# An antibody interface on the translation repressor RelE

The binder, an antibody Fv, covers a mostly helical face of RelE from Candidatus Termititenax persephonae, along with a short strand near the N-terminus. Nonpolar and charged side chains share this surface. All structures and binding outcomes here come from computed models, not from measurements.

Target sequence: MPKSKPDTELLVQAQEDIRKIVNYLSEQSTLAADNFIQKVWHALDQLALFPESAPVSKNVRLSGEKYRTLVLVYNYLLFYKIHKQTVIVYRILNGKRNYGEFV

Starting design: VH: EVQLVQSGAEVKKPGESLKISCKGSGYKSNKDATGWVRQMPGKGLEWMGIIIIFIGFIRYSPSFQGQVTISADKSISTAYLQWSSLKASDTAMYYCARRAIGSYDELFWGQGTLVTVSS VL: DIQMTQSPSSLSASVGDRVTITCRASQSIGNELNWYQQKPGKAPKLLIYAASYLASGVPSRFSGSGSGTDFTLTISSLQPEDFATYYCQQEEKYPFTFGQGTKVEVK

Predicted structure:
């Protein structure tokens, strides 16, 4: 009888990241913004079921801090950690940036 | 304990405006999405649209785009569904449902608001 | 829009019967499929999420299976309280469409 399963939380900065990305994509295409939001929702739903499904970051500093990186859509990456049984999303950033400076 | 409480039943005439509410309490998540669902008498469930308050995102089903307005007041944890001019065909039960993304155990439904539109 | 087609539209069953309801999506939805139970005058109740996960407090006689486009809700041994209407809903892509419903009636 599983009583506890991983929960997900979005830090304030991750919430802001989502808002900014949605605004940016909406200027490009309504369909792109919709797709991004849906992919974030699917990713968080998947992480709620399988918190270890994405690899530890290949970035040396982020790996040392136990960040995991999940690939989204449009080159965006979701950075998270697992604390006890909670997935905590820290940032969502474009993978073509030098994101190590911003996580 | 999470609860969604909807405003009371409404009896209206065609052409009148209406705004119904769905107020949440007891939430521990800041990433909730609130959806609206119509059920016409004797019919199935129809998804009308969704609002994600923390990013200000609203999306309508094409069948309801331009027919209703979805809005929210984050300060009182309330979502709204609004008509500017009701039609007899708007007679239905209207449900709100709220879910935290990434937390399926936080899916809750309001009790429904019956809207009756007749001359 | 992703159309969700349930089969059958209605069925008659007796207490103790095994009941199977299917739901077909017009395009792949992965596992983003919920099942709901609704009794007259009541709000829907979540039974199954993510195609196969049992919602809290739902009896183990309910199970869900499938992925992609074809999904099944099974009630292994129908109980008197299970006579209701059942809906599937996809949450893969806006709008989050419902199936048309399956009414399970006493035989």
């Amino acid at each position: 009888m599983p009583k506890s399963k991983p929960d997900t939380e979005l830090l304030v900065q991750a919430q802001e990241d989502i808002r900014k990305i949605v605004n940016y994509l909406s200027e490009q295409s309504t369909l792109a913004a919709d797709n991004f939001i849906q992919k974030v929702w699917h990713a968080l739903d998947q992480l709620a079921l399988f918190p270890e499904s994405a690899p530890v970051s290949k970035n040396v500093r982020l790996s040392g801090e136990k960040y995991r990186t999940l690939v989204l859509v449009y080159n965006y990456l979701l950075f998270y950690k697992i604390h006890k049984q909670t997935v905590i999303v820290y940032r969502i950033l474009n993978g073509k940036r030098n994101y190590g400076e911003f996580v | 304990e999470v609860q969604l409480v909807q405003s009371g039943a409404e009896v209206k005439k065609p052409g009148e405006s209406l705004k119904i509410s769905c107020k949440g309490s007891g939430y521990k998540s800041n990433k909730d999405a609130t959806g609206w669902v119509r059920q016409m008498p004797g019919k199935g469930l129809e998804w009308m649209g969704i609002i994600i308050i923390f990013i200000g995102f609203i999306r309508y089903s094409p069948s309801f785009q331009g027919q209703v307005t979805i809005s929210a007041d984050k300060s009182i944890s309330t979502a709204y569904l609004q008509w500017s001019s009701l039609k007899a065909s708007d007679t239905a039960m209207y449900y709100c449902a709220r879910r935290a993304i990434g937390s399926y155990d936080e899916l809750f439904w309001g009790q429904g608001t019956l809207v009756t539109v007749s001359s | 829009d992703i159309q969700m087609t349930q089969s059958p539209s209605s069925l008659s069953a007796s207490v103790g019967d095994r009941v199977t309801i299917t739901c077909r999506a017009s395009q792949s939805i992965g596992n983003e499929l919920n099942w709901y139970q609704q009794k007259p005058g009541k709000a829907p109740k979540l039974l199954i999420y993510a195609a196969s996960y049992l919602a809290s407090g739902v009896p183990s006689r309910f199970s869900g299976s499938g992925s992609g486009t074809d999904f099944t809700l099974t009630i292994s041994s129908l109980q008197p309280e299970d006579f209701a209407t059942y809906y599937c809903q996809q949450e893969e892509k806006y709008p989050f469409t419902f199936g048309q419903g399956t009414k399970v009636e006493v035989k």

The prefixes H: and L: mark the binder's heavy and light chains, each numbered sequentially, and unprefixed residues belong to the target. Each mutant is made from, and compared with, the working design, the best one so far.

## The heavy-chain loops

The first mutant combines H:I55L and H:S103P. H:I55 rests against I18, R19 and I37, while H:S103 hydrogen-bonds to D7. With the working design as the baseline, the pair sharply lowers predicted affinity. No reliable bound arrangement emerges. Proline removes a hydroxyl and leucine shifts a branch point, but their effects cannot be separated.

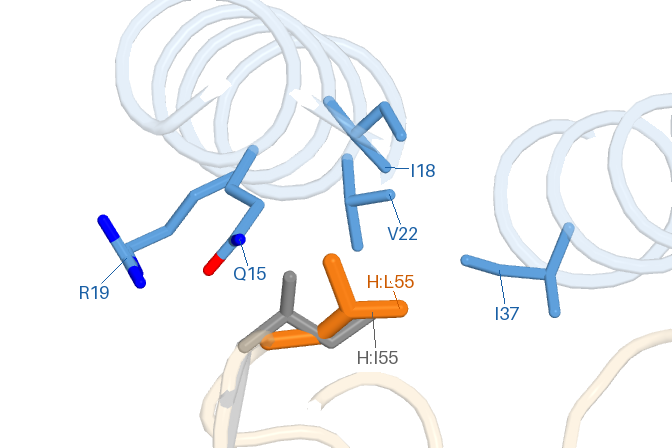
H:I55L near I18, R19 and I37, with the old side chain in gray, the new one in orange and target residues in blue. Here and below, any dashes link polar atoms that lie close in one sampled model; some don't hold up in repeat predictions, and the text doesn't count them.

H:F57Y adds a hydroxyl to a ring that lies against I37. The modelled complex is likely tighter than with the working design. Tyrosine keeps the I37 contact and also touches and hydrogen-bonds to D34, so it probably suits this boundary between nonpolar and acidic surface. The change is carried forward.

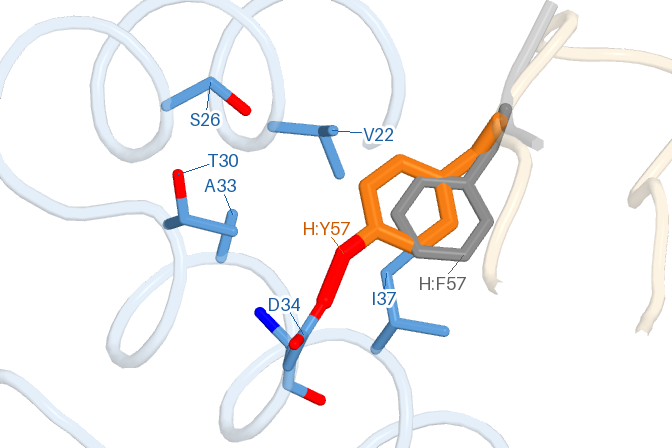
H:F57Y beside D34 and I37.

## The light-chain loops and CDR-H3

L:S56Y alters a residue with no consistent target contact, and its partner L:F96L alters one that lies against W41. Together they leave the predicted hold on the target looser. The tyrosine only grazes M1, and the leucine loses W41. The missing aromatic contact is a plausible cause, though it is not tested alone.

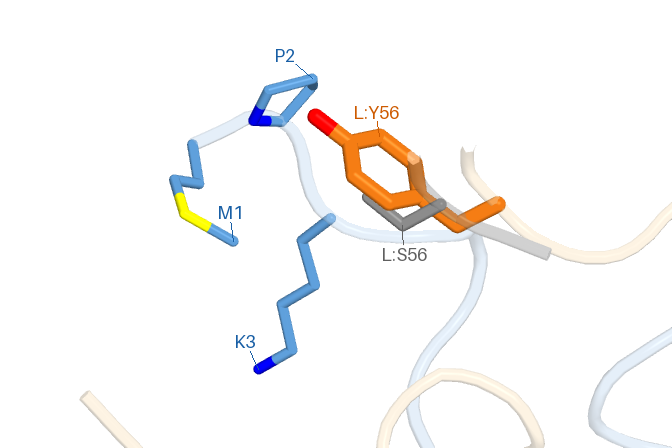
L:S56Y near M1, P2 and K3.

The next mutant carries H:G102M and L:E32D. The glycine backbone hydrogen-bonds to T8 and D45, while the glutamate bonds to H42 and sits near the like-charged D45. The likely effect, as computed, is much weaker binding. The models give no dependable complex. Methionine may be too long for the space, or aspartate too short to reach H42.

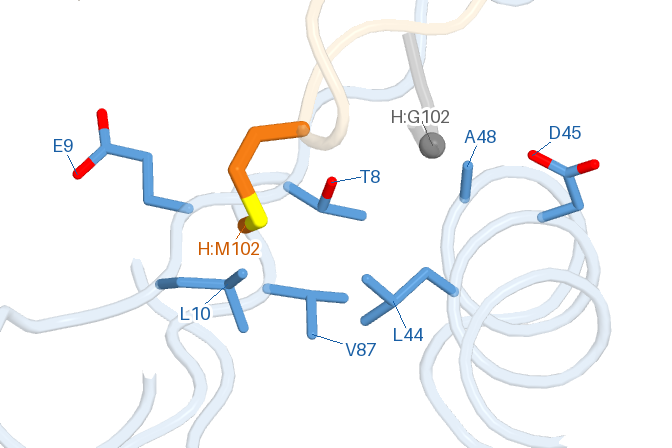
H:G102M laid onto the earlier design's pose, among T8, L10, L44 and D45.

L:Y53F removes the hydroxyl from a ring touching L49. The predicted association is on par with the working design, which stays unchanged. Phenylalanine still touches L49, suggesting that the ring supplies the contact.

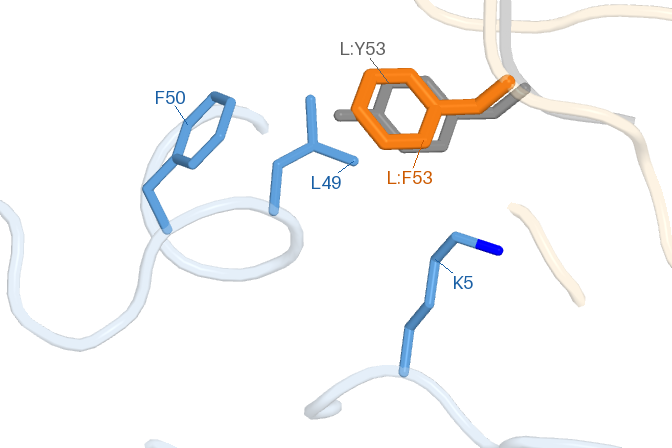
L:Y53F next to L49 and F50.

## The helical face

H:I55Y replaces a residue touching I18 and R19, and H:Y104S replaces one that contacts and hydrogen-bonds to D45. Relative to the working design, they make the predicted interaction far weaker. No trustworthy binding geometry is found. The larger ring may crowd the helix, or serine may cover D45 poorly.

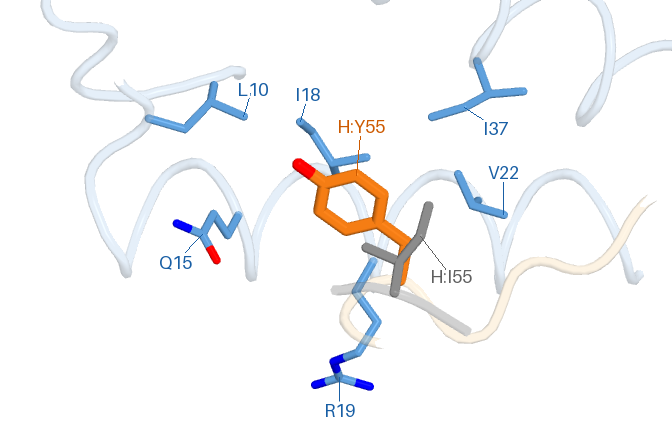
H:I55Y facing I18, R19 and V22.

H:A33E puts an acid in place of a small side chain lying against W41. This lowers predicted affinity from the baseline. The glutamate hydrogen-bonds to W41, but H:I50 and H:R99 lose their contacts with that ring. One hydrogen bond probably does not repay the cost of placing a charge in this nonpolar cluster.

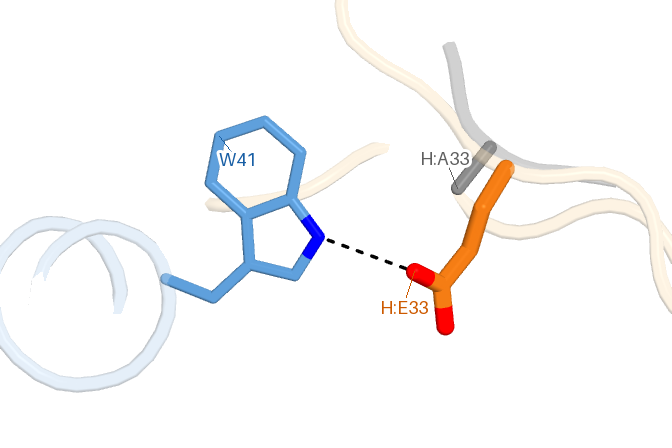
H:A33E beside W41.

H:D105S and L:Y94W come together. The aspartate touches K5, while the tyrosine touches I37 and Q38 and makes a backbone hydrogen bond with Q38. The resulting complex is predicted to be tighter. Serine still touches K5. Tryptophan keeps the Q38 bond and spans D34, Q38 and W41, and the H:G102 backbone now pairs with that of T8. Broader packing or a resettled CDR-H3 could be responsible. Both changes enter the working design.

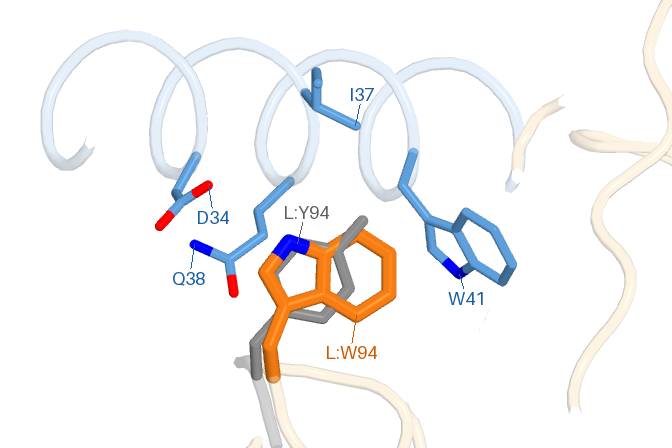
L:Y94W alongside D34, I37, Q38 and W41.

## The surface near L49

L:Y53F returns on this new background, where the tyrosine still rests on L49. It leaves the modelled hold as it was and is not adopted. The L49 contact persists, so the hydroxyl again looks dispensable.

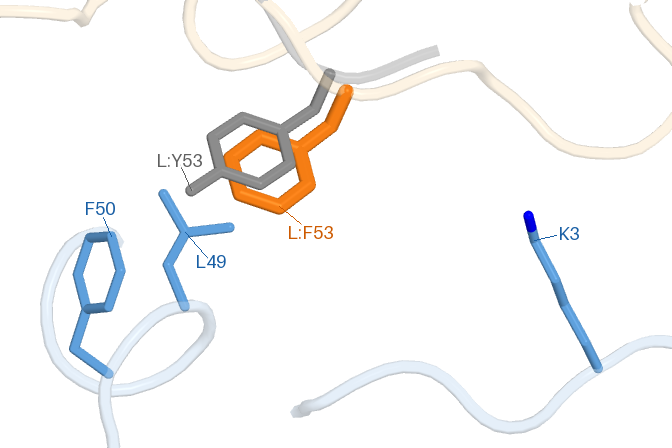
L:Y53F near K3, L49 and F50.

H:Y104W enlarges the ring that touches and hydrogen-bonds to D45. Binding is expected to be neither stronger nor weaker, and tyrosine stays. Tryptophan bonds to the D45 backbone and reaches L49, while a few contacts elsewhere lapse. The extra surface seems to bring no net benefit.

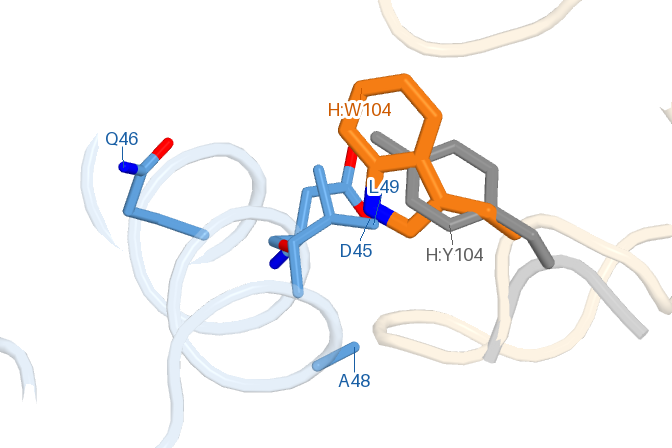
H:Y104W beside D45, A48 and L49.

## Around I37, W41 and L44

H:I52F accompanies H:I101A. H:I52 only brushes I37, whereas H:I101 lies against W41 and L44. In the models, association is disfavored relative to the working design. Phenylalanine gains contact with I37 and W41, as H:I50 loses W41. Alanine keeps both neighbors and adds a backbone hydrogen bond to T8. Either crowding by the ring or thinner packing by alanine could explain the result.

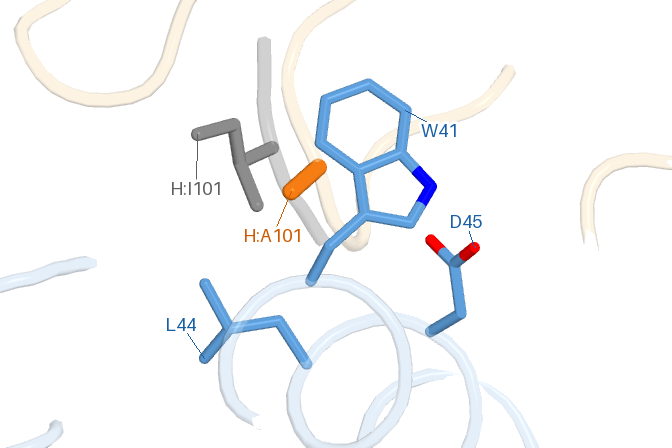
H:I101A facing W41, L44 and D45.

H:I52P alone replaces the same isoleucine at the edge of I37. It makes the predicted interaction weaker. Proline has no lasting target contact, and neighboring H:I55 and H:Y57 shift their contacts. The isoleucine may therefore help shape CDR-H2 despite touching so little.

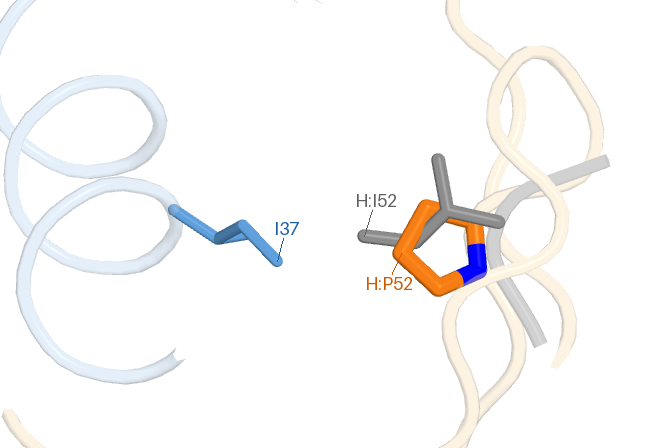
H:I52P near I37.

H:I101P alters the residue resting on W41 and L44. It keeps predicted affinity at baseline and is not retained. Proline touches both residues, suggesting that a compact nonpolar ring can do the same job.

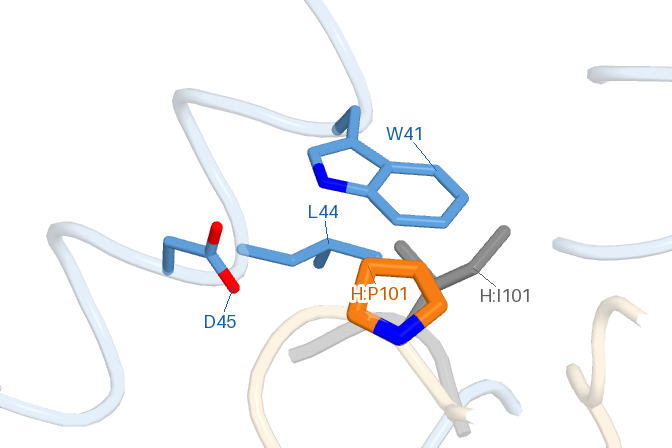
H:I101P against W41 and L44.

## The strand and the neighboring helices

H:G102T adds a side chain where the glycine backbone hydrogen-bonds to T8. The computed complex is likely no different in strength, so glycine stays. Threonine keeps one backbone bond and touches T8 and L10, while H:K31 loses its bond to T8. Glycine thus appears replaceable, at least by a short side chain.

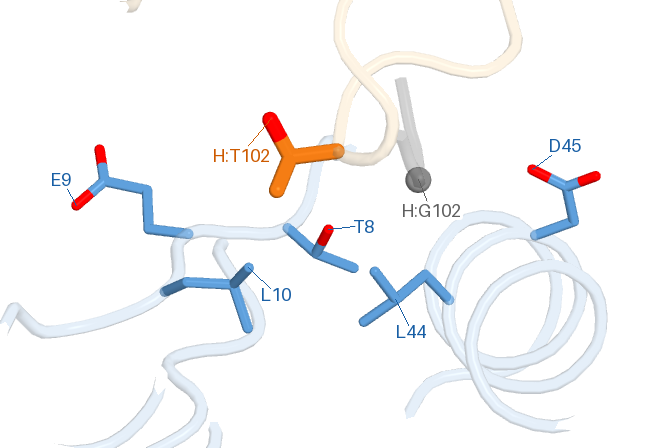
H:G102T among T8, L10, L44 and D45.

H:N30Y replaces a residue hydrogen-bonded to Q15, and H:Y104K replaces the tyrosine bonded to D45. The pair leaves the predicted hold as it was and is set aside. The new tyrosine bonds to E9 and the L10 backbone and touches L10 and Q15. Lysine touches D45 without forming a salt bridge. Gains and losses may cancel.

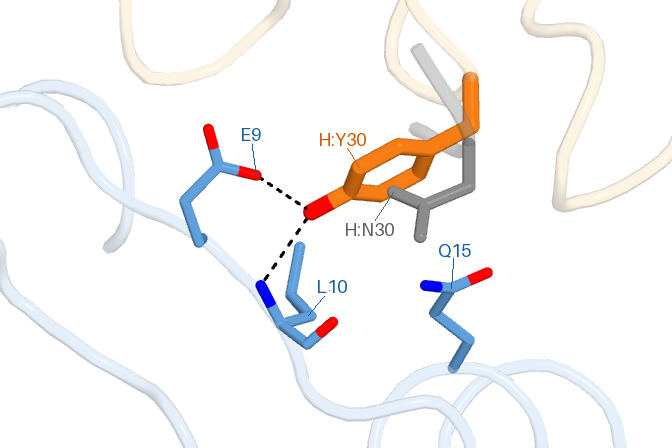
H:N30Y near E9, L10 and Q15.

L:W94T removes the ring spanning D34, Q38 and W41, at a position whose backbone also bonds to Q38. The expected effect on binding is neutral, and tryptophan remains. Threonine makes no consistent contact, although L:K93 picks up Q38. The contacts do not readily explain this tolerance, which cautions against crediting tryptophan for the earlier paired gain.

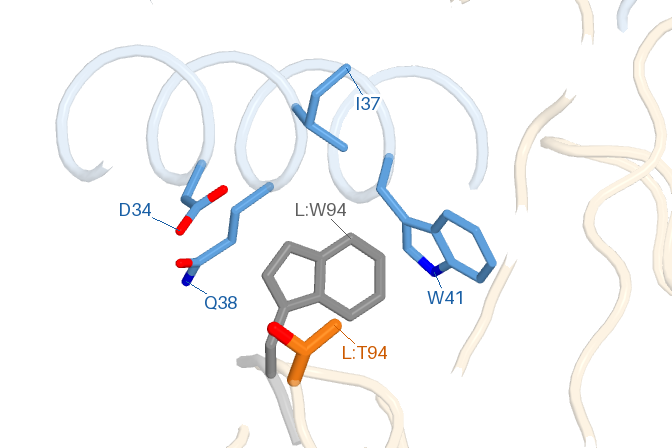
L:W94T near D34, Q38 and W41.

H:Y104P replaces the tyrosine that lies on D45 and hydrogen-bonds to it. The predicted association is favored over the working design. Proline still touches D45 but forms no hydrogen bond, so the contacts do not account for the gain. Unlike the other residues tried here, proline restricts the backbone, which may hold CDR-H3 in a suitable shape. The change is kept.

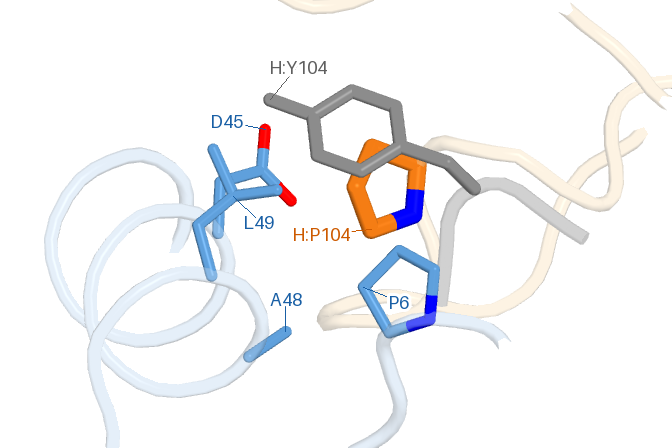
H:Y104P near P6, D45, A48 and L49.

## The complete interface

The best design overall carries H:F57Y, H:Y104P, H:D105S and L:Y94W. Its interface is modelled with confidence, and it is predicted to bind far better than the starting design.

Final design: VH: EVQLVQSGAEVKKPGESLKISCKGSGYKSNKDATGWVRQMPGKGLEWMGIIIIFIGYIRYSPSFQGQVTISADKSISTAYLQWSSLKASDTAMYYCARRAIGSPSELFWGQGTLVTVSS VL: DIQMTQSPSSLSASVGDRVTITCRASQSIGNELNWYQQKPGKAPKLLIYAASYLASGVPSRFSGSGSGTDFTLTISSLQPEDFATYYCQQEEKWPFTFGQGTKVEVK

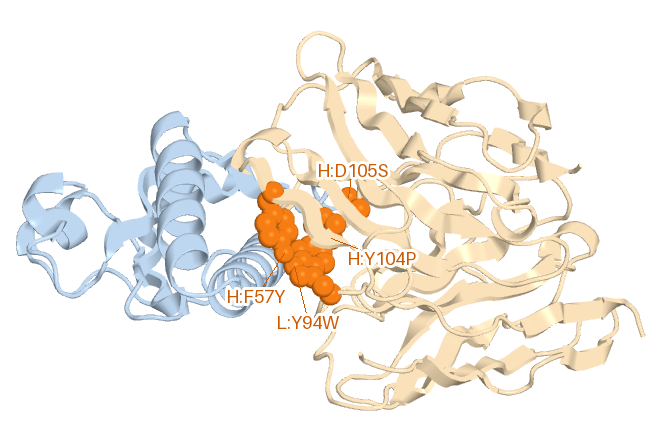
The whole final complex, with the target in pale blue, the binder in pale orange and side chains that differ from the start as orange spheres.

The predictions favor a largely nonpolar surround for W41, with small H:A33, aliphatic H:I50, isoleucine or proline at H:101, and aromatic L:F96. H:F54 and H:I55 cover L10, Q15, I18 and V22, with isoleucine preferred behind them at H:52. A ring at L:53 meets L49 with or without a hydroxyl, and L:94 accepts either tryptophan or threonine.

Polar partners surround this core. D34 takes a hydrogen bond from H:Y57 and a salt bridge from H:R59, while D45 pairs with H:R99 and is best covered by proline at H:104. Along the strand, H:S103 bonds to D7, and glycine or threonine at H:102 bonds to T8.

The models disfavor an acid at H:33 and proline at H:52. Replacing H:I55, and the changes H:S103P, H:G102M, H:Y104S, H:I52F, H:I101A, L:E32D, L:S56Y and L:F96L, also warrant caution, although each fares poorly only as part of a pair. Additional contacts alone do not reliably improve predicted binding.